# Substitutions in a nanobody against a TipAS domain protein

The target is the TipAS antibiotic-recognition domain-containing protein from Actinomycetes.

Target sequence: MDEVSLYLDLVERVLREDPQQREGQAHMNALQRQWPDLAKQIAGTDLDPFSLDHRLPVYLAWVERQLGSSGSPADR

Starting nanobody, numbered sequentially along the chain: QVQLVESGGGLVQAGGSLRLSCAASGFTISENPAGWYRQAPGKQRELVAAIFIRGFTKYADFVKGRFTISRGNAKNTVYLQMNSLSVEDTAVYYCATWELDDDTPSFLEYWGQGTQVTVSS

The two are predicted to dock like this:
């Protein structure tokens, strides 16, 4: 299972738990839940989409780099 | 020098289609994320669609399956196919891309000048 796909499934679950939250909030809450070290790296930075949903594309590009480069096919 | 140039906007009747193009120079669009945003008069710029390095896409809720983002890597271009247009889609459409820093959680952001889309009833 692709880690990015698993993350996006978690984001949907977080949104269902609190439908009033902004999409960017759900993304950071999901990241904090599943990969707290990654969330710590970007909280409060320009990549942090928590208050800025328009930041989501560059945030997701960063997440894609962190998770999609697992190297499973070539990793050991 | 990075440049993004949007084209393909214009006047179209409701229900019609347009294809927007964003041609990049000084930058390899296929190695970076890209997105389309729009801004109507008096409103904040809002995301329409984004495409990522591995081809994964994201659309705003208001798109409702009507628009498709894609790449023409041989032409270093990102497209937005817009179908079933309505008056609410009238806006200036902007292309954007981001260059992620290799070492820090930071990025450079690049924007085009925009192309006007006007939908008449």
């Amino acid at each position: 299972m692709d880690e990015v796909s698993l993350y996006l499934d978690l984001v949907e679950r977080v949104l269902r738990e609190d439908p009033q939250q902004r999409e960017g909030q759900a993304h950071m809450n999901a990241l904090q839940r599943q990969w707290p070290d990654l969330a710590k790296q970007i909280a409060g930075t320009d990549l942090d989409p928590f208050s800025l949903d328009h930041r989501l594309p560059v945030y997701l590009a960063w997440v894609e780099r962190q998770l999609g480069s697992s190297g499973s096919p070539a990793d050991r | 020098q990075v440049q993004l140039v949007e084209s393909g906007g214009g006047l179209v009747q409701a229900g019609g289609s347009l294809r927007l193009s964003c041609a990049a120079s000084g930058f390899t669009i296929s190695e970076n994320p890209a997105g389309w945003y729009r801004q109507a008069p008096g409103k904040q710029r809002e995301l329409v669609a984004a495409i990522f390095i591995r081809g994964f896409t994201k659309y705003a809720d208001f798109v409702k399956g009507r628009f498709t983002i894609s790449r023409g890597n041989a032409k270093n271009t990102v497209y937005l196919q817009m179908n079933s247009l309505s008056v609410e889609d009238t806006a200036v459409y902007y292309c954007a891309t981001w260059e992620l820093d290799d070492d820090t959680p930071s990025f450079l952001e690049y924007w085009g000048q925009g192309t006007q889309v006007t939908v008449s009833s």

Every structure and every effect on binding described here is a computational prediction, not a measurement.

## W to T at 98, F to N at 107

The starting nanobody is the first reference. In its CDR3, W98 rests on target P57 and V58, and F107 on target D46, L47, R55 and V58. With T and N in their places, predicted recognition is far poorer. No reliable binding arrangement emerges, plausibly because small polar side chains cannot cover this largely nonpolar patch.

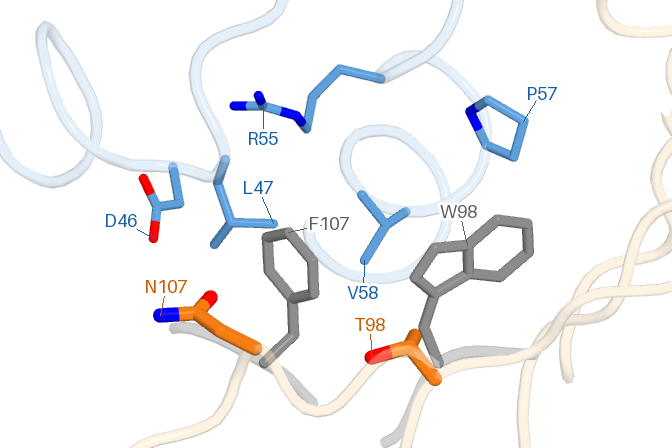
T98 and N107 overlaid on the reference pose near target L47, P57 and V58, with old side chains gray, new ones orange and target residues blue. Throughout, dashed lines are the polar contacts of just the one model drawn; only those that persist from model to model count as bonds in the text.

## F to Y at 52, W to I at 98, D to P at 102

Binder F52 touches target P57, L60 and A61, W98 covers target P57 and V58, and D102 grazes target R65. Under these substitutions, computed affinity drops sharply. The candidate cannot be placed with confidence, so no contacts explain the loss or single out a substitution.

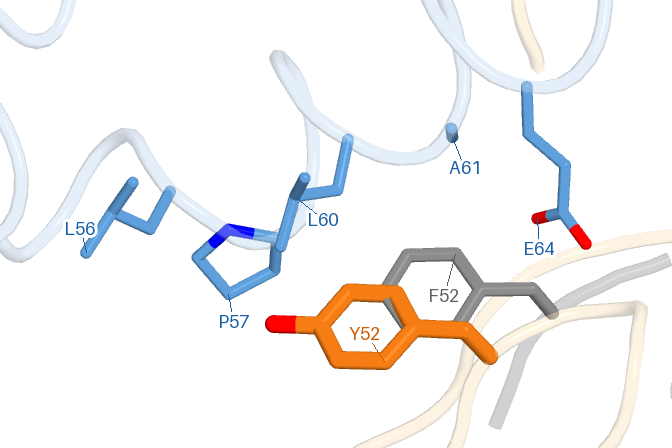
F to Y at position 52, beside target P57, L60 and A61.

## L to V at 100, D to P at 102

Binder L100 lies against target A61, W62 and R65, the last of which D102 just reaches. The binder bearing V100 and P102 is predicted to perform like the reference, which stays. V100 loses target R65, but binder E31 and I53 now contact it, P102 makes a backbone hydrogen bond to target Q66, and P105 meets target I42. The gains and losses may cancel.

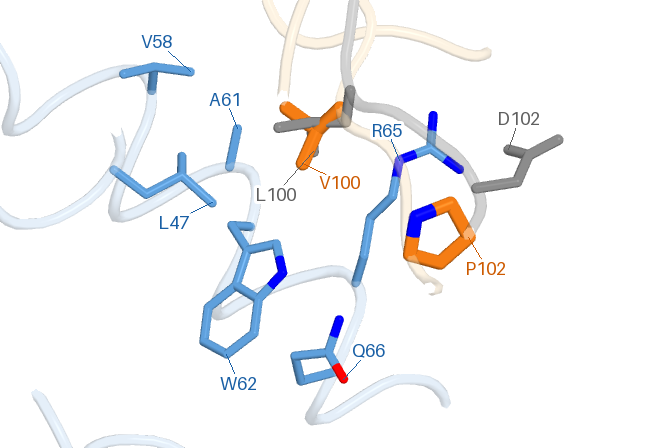
V100 and P102 with target A61, W62, R65 and Q66.

## F to Y at 52, E to I at 109

In CDR2, F52 sits on target P57, L60 and A61, while E109 in CDR3 has no lasting contact. As a pair, the substitutions appear to favor binding strongly in the model, and this candidate becomes the reference.

Y52 keeps target L60 and A61 and hydrogen-bonds to the backbone of P57. Binder K58 gains target L60, while binder Y37, A50 and F107 release target H54, P57 and R55, respectively. Tyrosine probably helps by adding a polar anchor while preserving the ring. I109 makes no steady contact, but a contribution from it cannot be excluded.

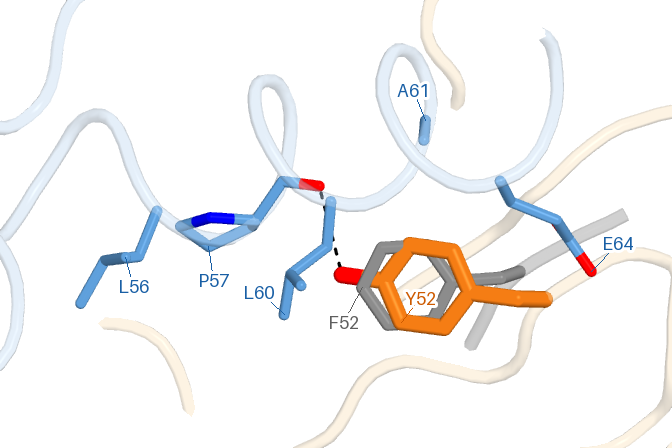
F to Y at position 52, among target P57, L60, A61 and E64.

## L to V at 100, D to P at 103

Binder L100 contacts target A61, W62 and R65, and D103 has no regular partner. This candidate is predicted to bind less tightly than the reference. V100 keeps those contacts, and binder P105 and I109 gain packing, but the reference's salt bridge from D102 to target R65 disappears. Proline restricts the backbone and may bend the loop unfavorably.

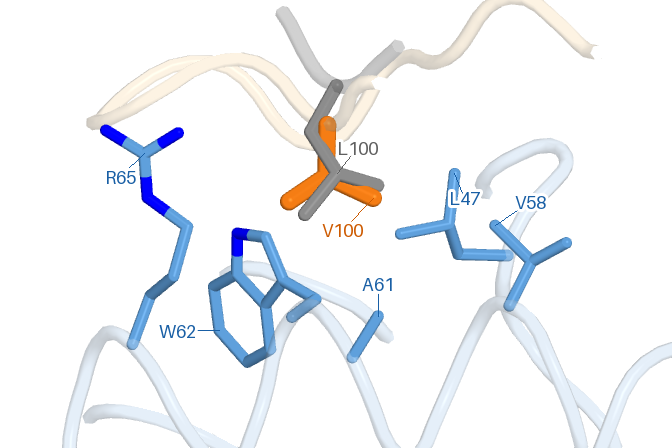
L to V at position 100, near target A61, W62 and R65.

## R to S at 54, D to P at 103

Binder R54 forms a salt bridge with target D2, leans on V4 and E64, and bonds to E64 through its backbone. Binder D103 has no steady contact. For this pair, the model expects binding to fall steeply. S54 adds a hydrogen bond to target E64 but gives up the bridge and packing, while P103 stays unengaged. Proline at 103 recurs from the previous candidate, so the serine need not be the cause.

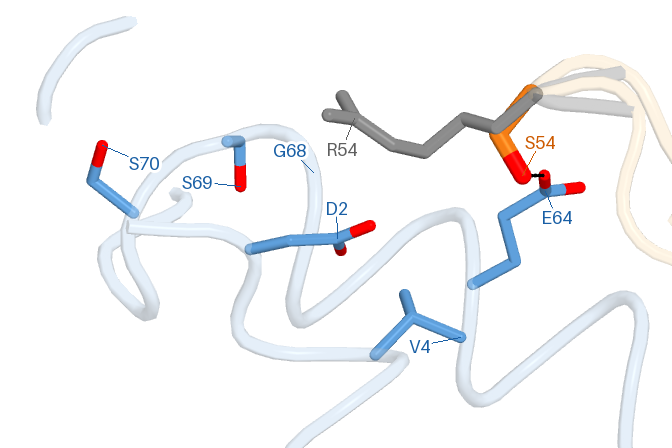
R to S at position 54, with target D2, V4 and E64.

## I to G at 53, R to Y at 54

Binder I53 and R54 both hold target E64 through backbone hydrogen bonds. In the G53 and Y54 variant, modelled recognition is far poorer, and no dependable complex forms. Flexible glycine, a bulky ring, or both may unsettle this part of CDR2.

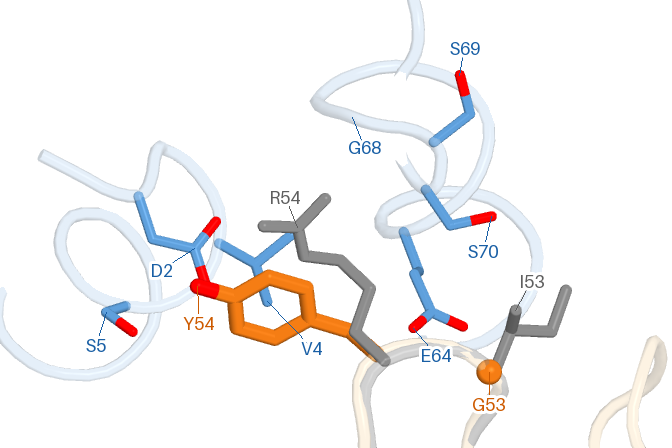
G53 and Y54 overlaid on the reference pose near target D2, V4 and E64.

## F to R at 56, L to V at 100, D to S at 102

Binder F56 covers target V4, L8 and E64, L100 meets target A61, W62 and R65, and D102 pairs with that arginine. Under these substitutions, predicted affinity goes down sharply. The binder's placement is uncertain, but a charge against the nonpolar target V4 and L8 is a plausible liability.

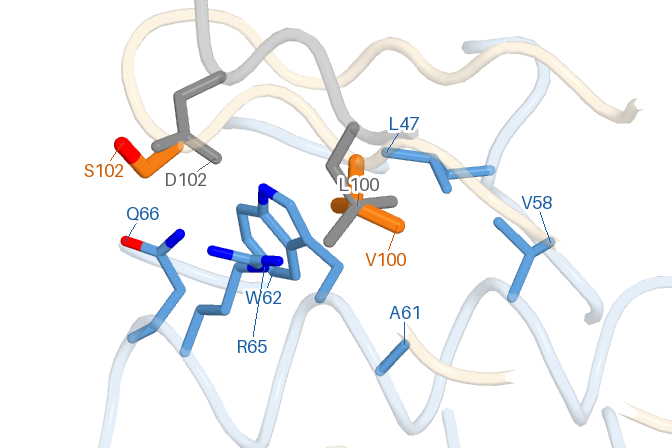
V100 and S102 beside target W62, R65 and Q66.

## I to V at 53, L to G at 100

The backbone of binder I53 bonds to target E64, and L100 fills space beside target A61, W62 and R65. The binder bearing V53 and G100 underperforms the reference in the prediction. V53 retains the bond, but G100 only brushes target R65, and binder F107 leaves target D46 for the vacated surface. That shift suggests position 100 needs a side chain.

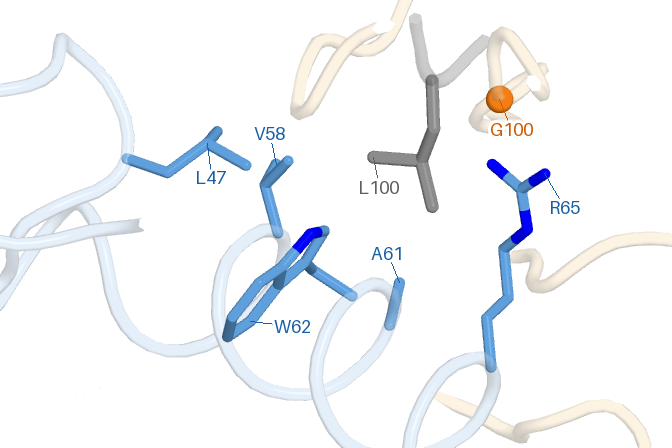
L to G at position 100, facing target A61, W62 and R65.

## Y to R at 52, W to D at 98

Binder Y52 engages target P57, L60 and A61, and W98 lies over target P57 and V58. Together, the substitutions appear to disfavor binding heavily in the model. No trustworthy pose results, probably because burying charges on this nonpolar helix surface is costly.

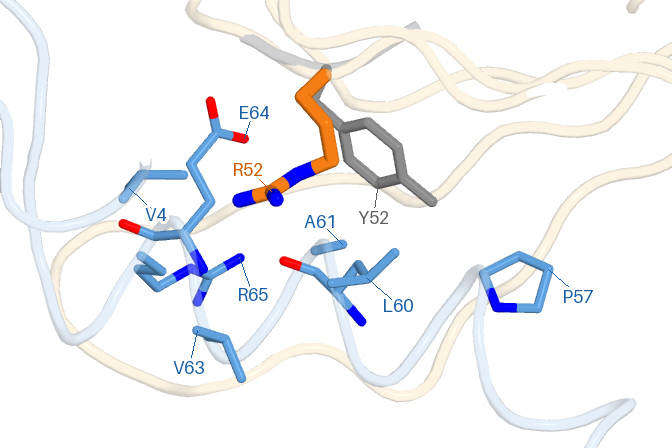
R52 overlaid on the reference pose near target P57, L60 and A61.

## F to T at 56, F to H at 107

Binder F56 touches target V4, L8 and E64, and F107 touches target D46, L47 and V58. This candidate is predicted to bind far less tightly than the reference. Its position on the target is unresolved, and the likely cause is weaker hydrophobic packing at one or both sites.

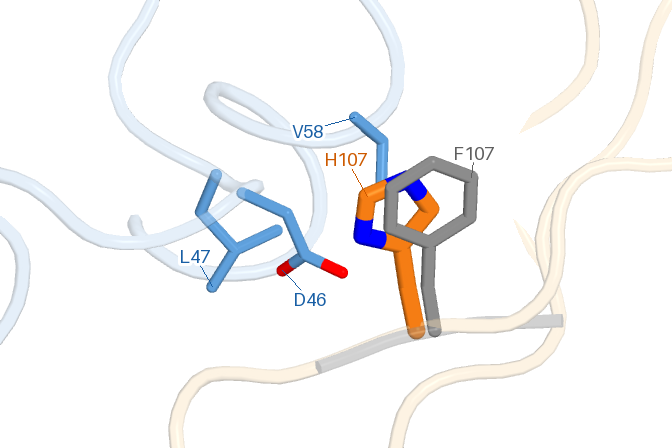
F to H at position 107, with target D46, L47 and V58.

## Y to R at 52, F to L at 56

In CDR2, Y52 contacts target P57, L60 and A61, and F56 contacts target V4, L8 and E64. For this pair, the model expects binding to fall greatly and finds no convincing arrangement. Removing both rings while adding a charge may spoil the loop's fit.

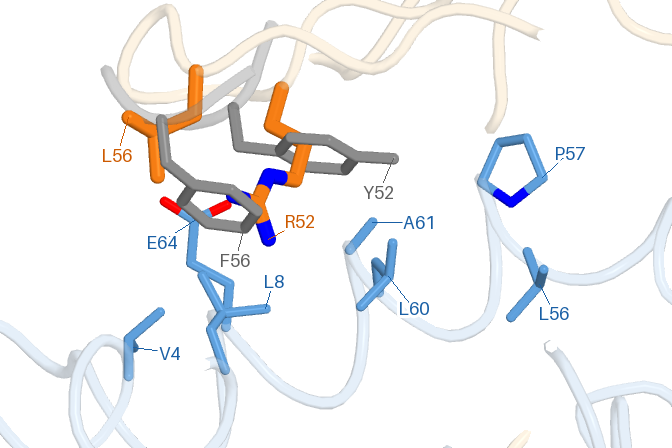
R52 and L56 near target V4, L8, L60 and A61.

## W to I at 98, L to V at 100

Binder W98 rests on target P57 and V58, and L100 on target A61, W62 and R65. In the I98 and V100 variant, predicted recognition improves, making it the new reference.

I98 keeps both partners and adds target A61, V100 preserves the leucine's contacts, and binder I109 reaches target V58. Compact branched side chains may seat CDR3 more snugly on the helix. Both substitutions also occur in earlier, weaker candidates, so their value seems to depend on the surrounding sequence.

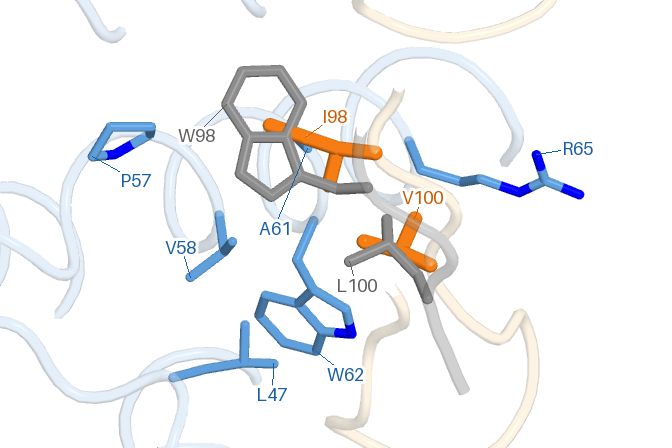
I98 and V100 against target P57, V58, A61 and W62.

## Y to R at 52, F to Y at 56

Binder Y52 holds target P57, L60 and A61, while F56 now spans target V4, L8, L60 and E64. Under these substitutions, computed affinity plunges, with no settled pose. Every candidate with R52 fares this way, which casts suspicion on arginine, although it is never tested alone.

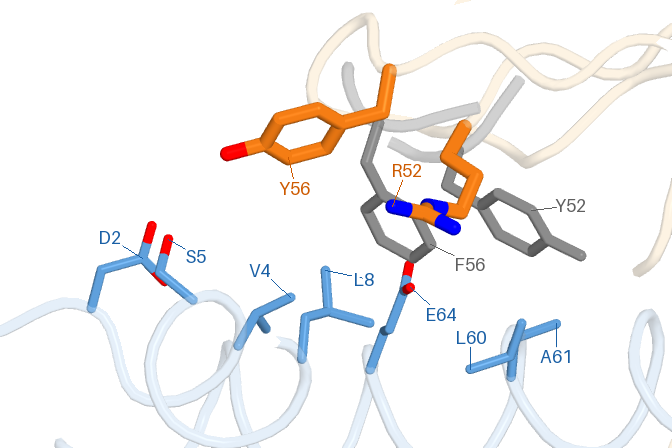
R52 and Y56 with target V4, L8, L60 and E64.

## P to S at 33, Y to A at 52

P33 in CDR1 touches target A61, as does binder Y52, which also engages target P57 and L60. The binder bearing S33 and A52 is predicted to underperform the reference by a wide margin. No reliable complex emerges. Alanine probably leaves a gap, and serine may loosen CDR1.

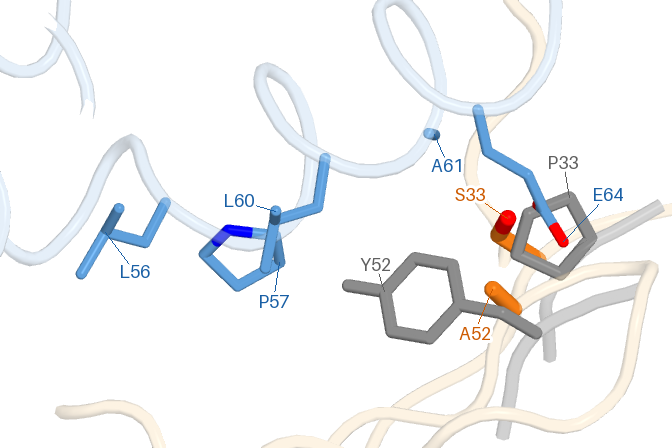
S33 and A52 near target P57, L60 and A61.

## R to L at 54, P to T at 105

Binder R54 bridges to target D2 and contacts V4 and E64, while binder P105 rests on target T45. Taken together, the substitutions appear binding-neutral in the model, so the reference stays. L54 keeps target V4 and E64, T105 adds target L47, and binder Y52 gains target E64. The salt bridge seems dispensable, or else the new packing offsets its loss.

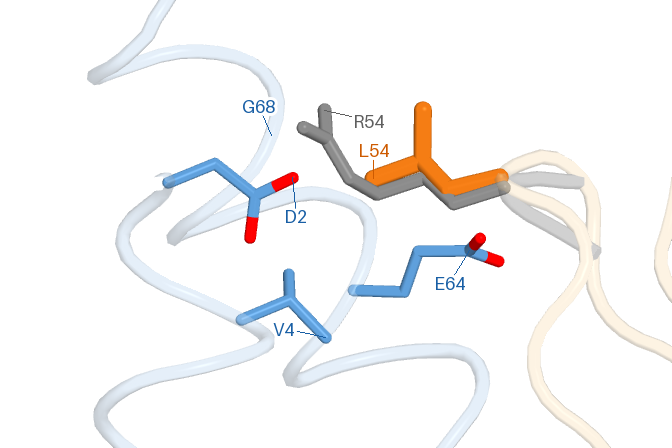
R to L at position 54, beside target D2, V4 and E64.

## R to S at 54, K to L at 58, D to P at 102

Binder R54, K58 and D102 form salt bridges with target D2, E23 and R65, respectively, and K58 also lies along target L56 and L60. This candidate is predicted to bind more tightly and becomes the reference.

S54 hydrogen-bonds to target E64 through both backbone and side chain, L58 covers target L56, P57 and L60, and P102 leans on target R65. Exposed salt bridges often contribute little because water competes for the charges, so nonpolar packing may repay their loss. Only L58 is untried before this, but its effect is not isolated.

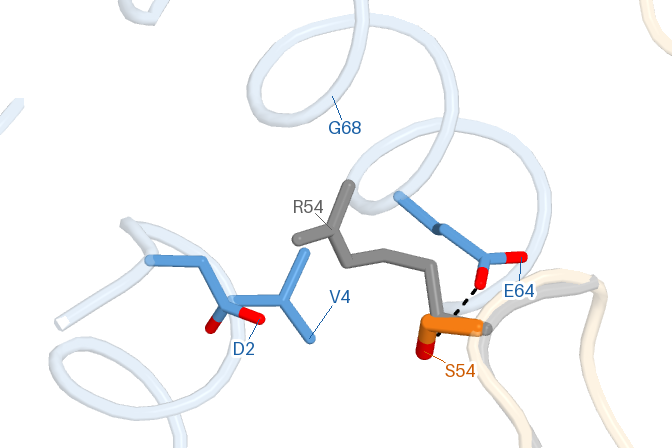
R to S at position 54, near target V4, E64 and G68.

## F to Y at 56 and 107

Binder F56 sits among target V4, L8, L60 and E64, and F107 against target D46, L47 and V58. For the two tyrosines, the model expects binding to fall. Y56 retains only target L8, and Y107 loses target D46. Neither hydroxyl finds a hydrogen bond on the target, so they may simply displace the rings.

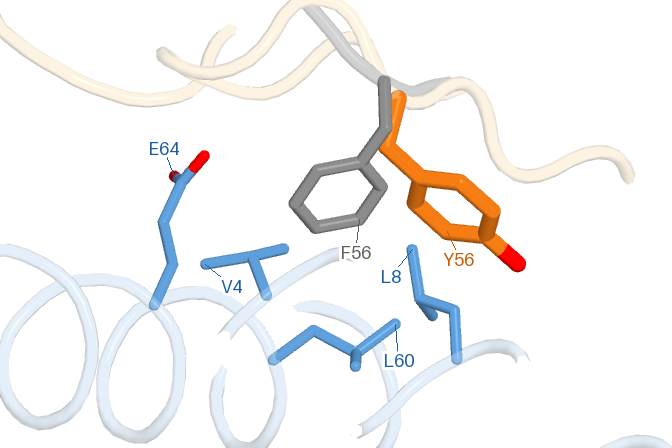
F to Y at position 56, with target V4, L8, L60 and E64.

## D to N at 101, P to Y at 102, F to M at 107

Binder D101 skims target W62, P102 meets target R65, and F107 covers target D46, L47 and V58. In this variant, predicted recognition is far poorer. N101 and Y102 keep the same partners, but M107 loses target D46 and binder L58 loses target L56. Removing the ring at 107 or the rigid proline may matter, though these modest contact changes do not explain so large a drop.

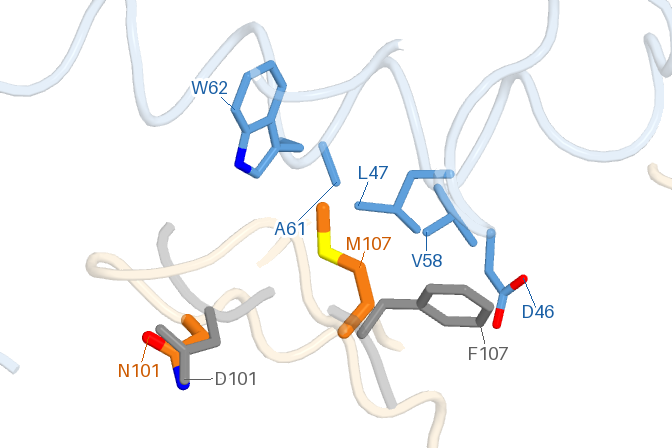
N101 and M107 near target D46, L47, V58 and W62.

## The resulting design and what the target wants

The best design carries Y52, S54, L58, I98, V100, P102 and I109. It is predicted to bind far better than the starting nanobody, with a confidently modelled interface.

Final sequence: QVQLVESGGGLVQAGGSLRLSCAASGFTISENPAGWYRQAPGKQRELVAAIYISGFTLYADFVKGRFTISRGNAKNTVYLQMNSLSVEDTAVYYCATIEVDPDTPSFLIYWGQGTQVTVSS

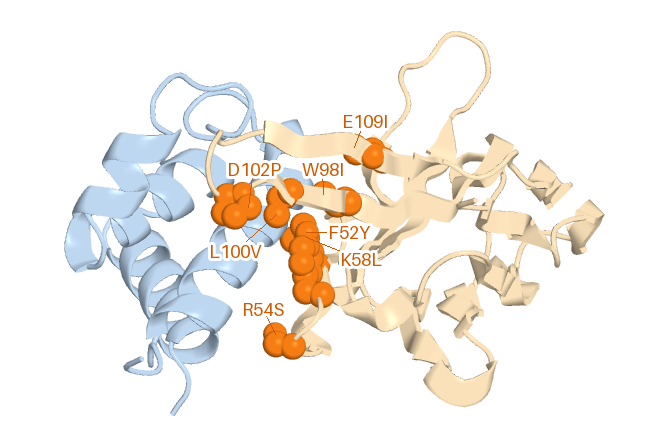
The whole final complex, with the target pale blue, the binder pale orange and the substituted side chains as orange spheres.

The predictions favor a mostly nonpolar grip by CDR2 and CDR3 on the target's helical stretch from L56 to R65. In CDR2, they favor tyrosine at 52 to bond with the backbone of target P57, phenylalanine at 56 against target V4, L8 and L60, and leucine at 58 beside target L56 and P57. Binder positions 53 and 54 hold target E64 through their backbones, and 54 can accept R, L or S in a suitable background.

In CDR3, they favor isoleucine at 98 paired with valine at 100, and phenylalanine at 107 against target D46, L47 and V58. Proline at 102 and isoleucine at 109 fit alongside these.

They disfavor candidates that put charges at binder positions 52, 56 or 98, glycine at 53 or 100, or proline at 103, and those that replace F56 or F107, even with tyrosine. Because every candidate combines substitutions, these preferences are inferences, and a residue from a weak combination may still suit a different one.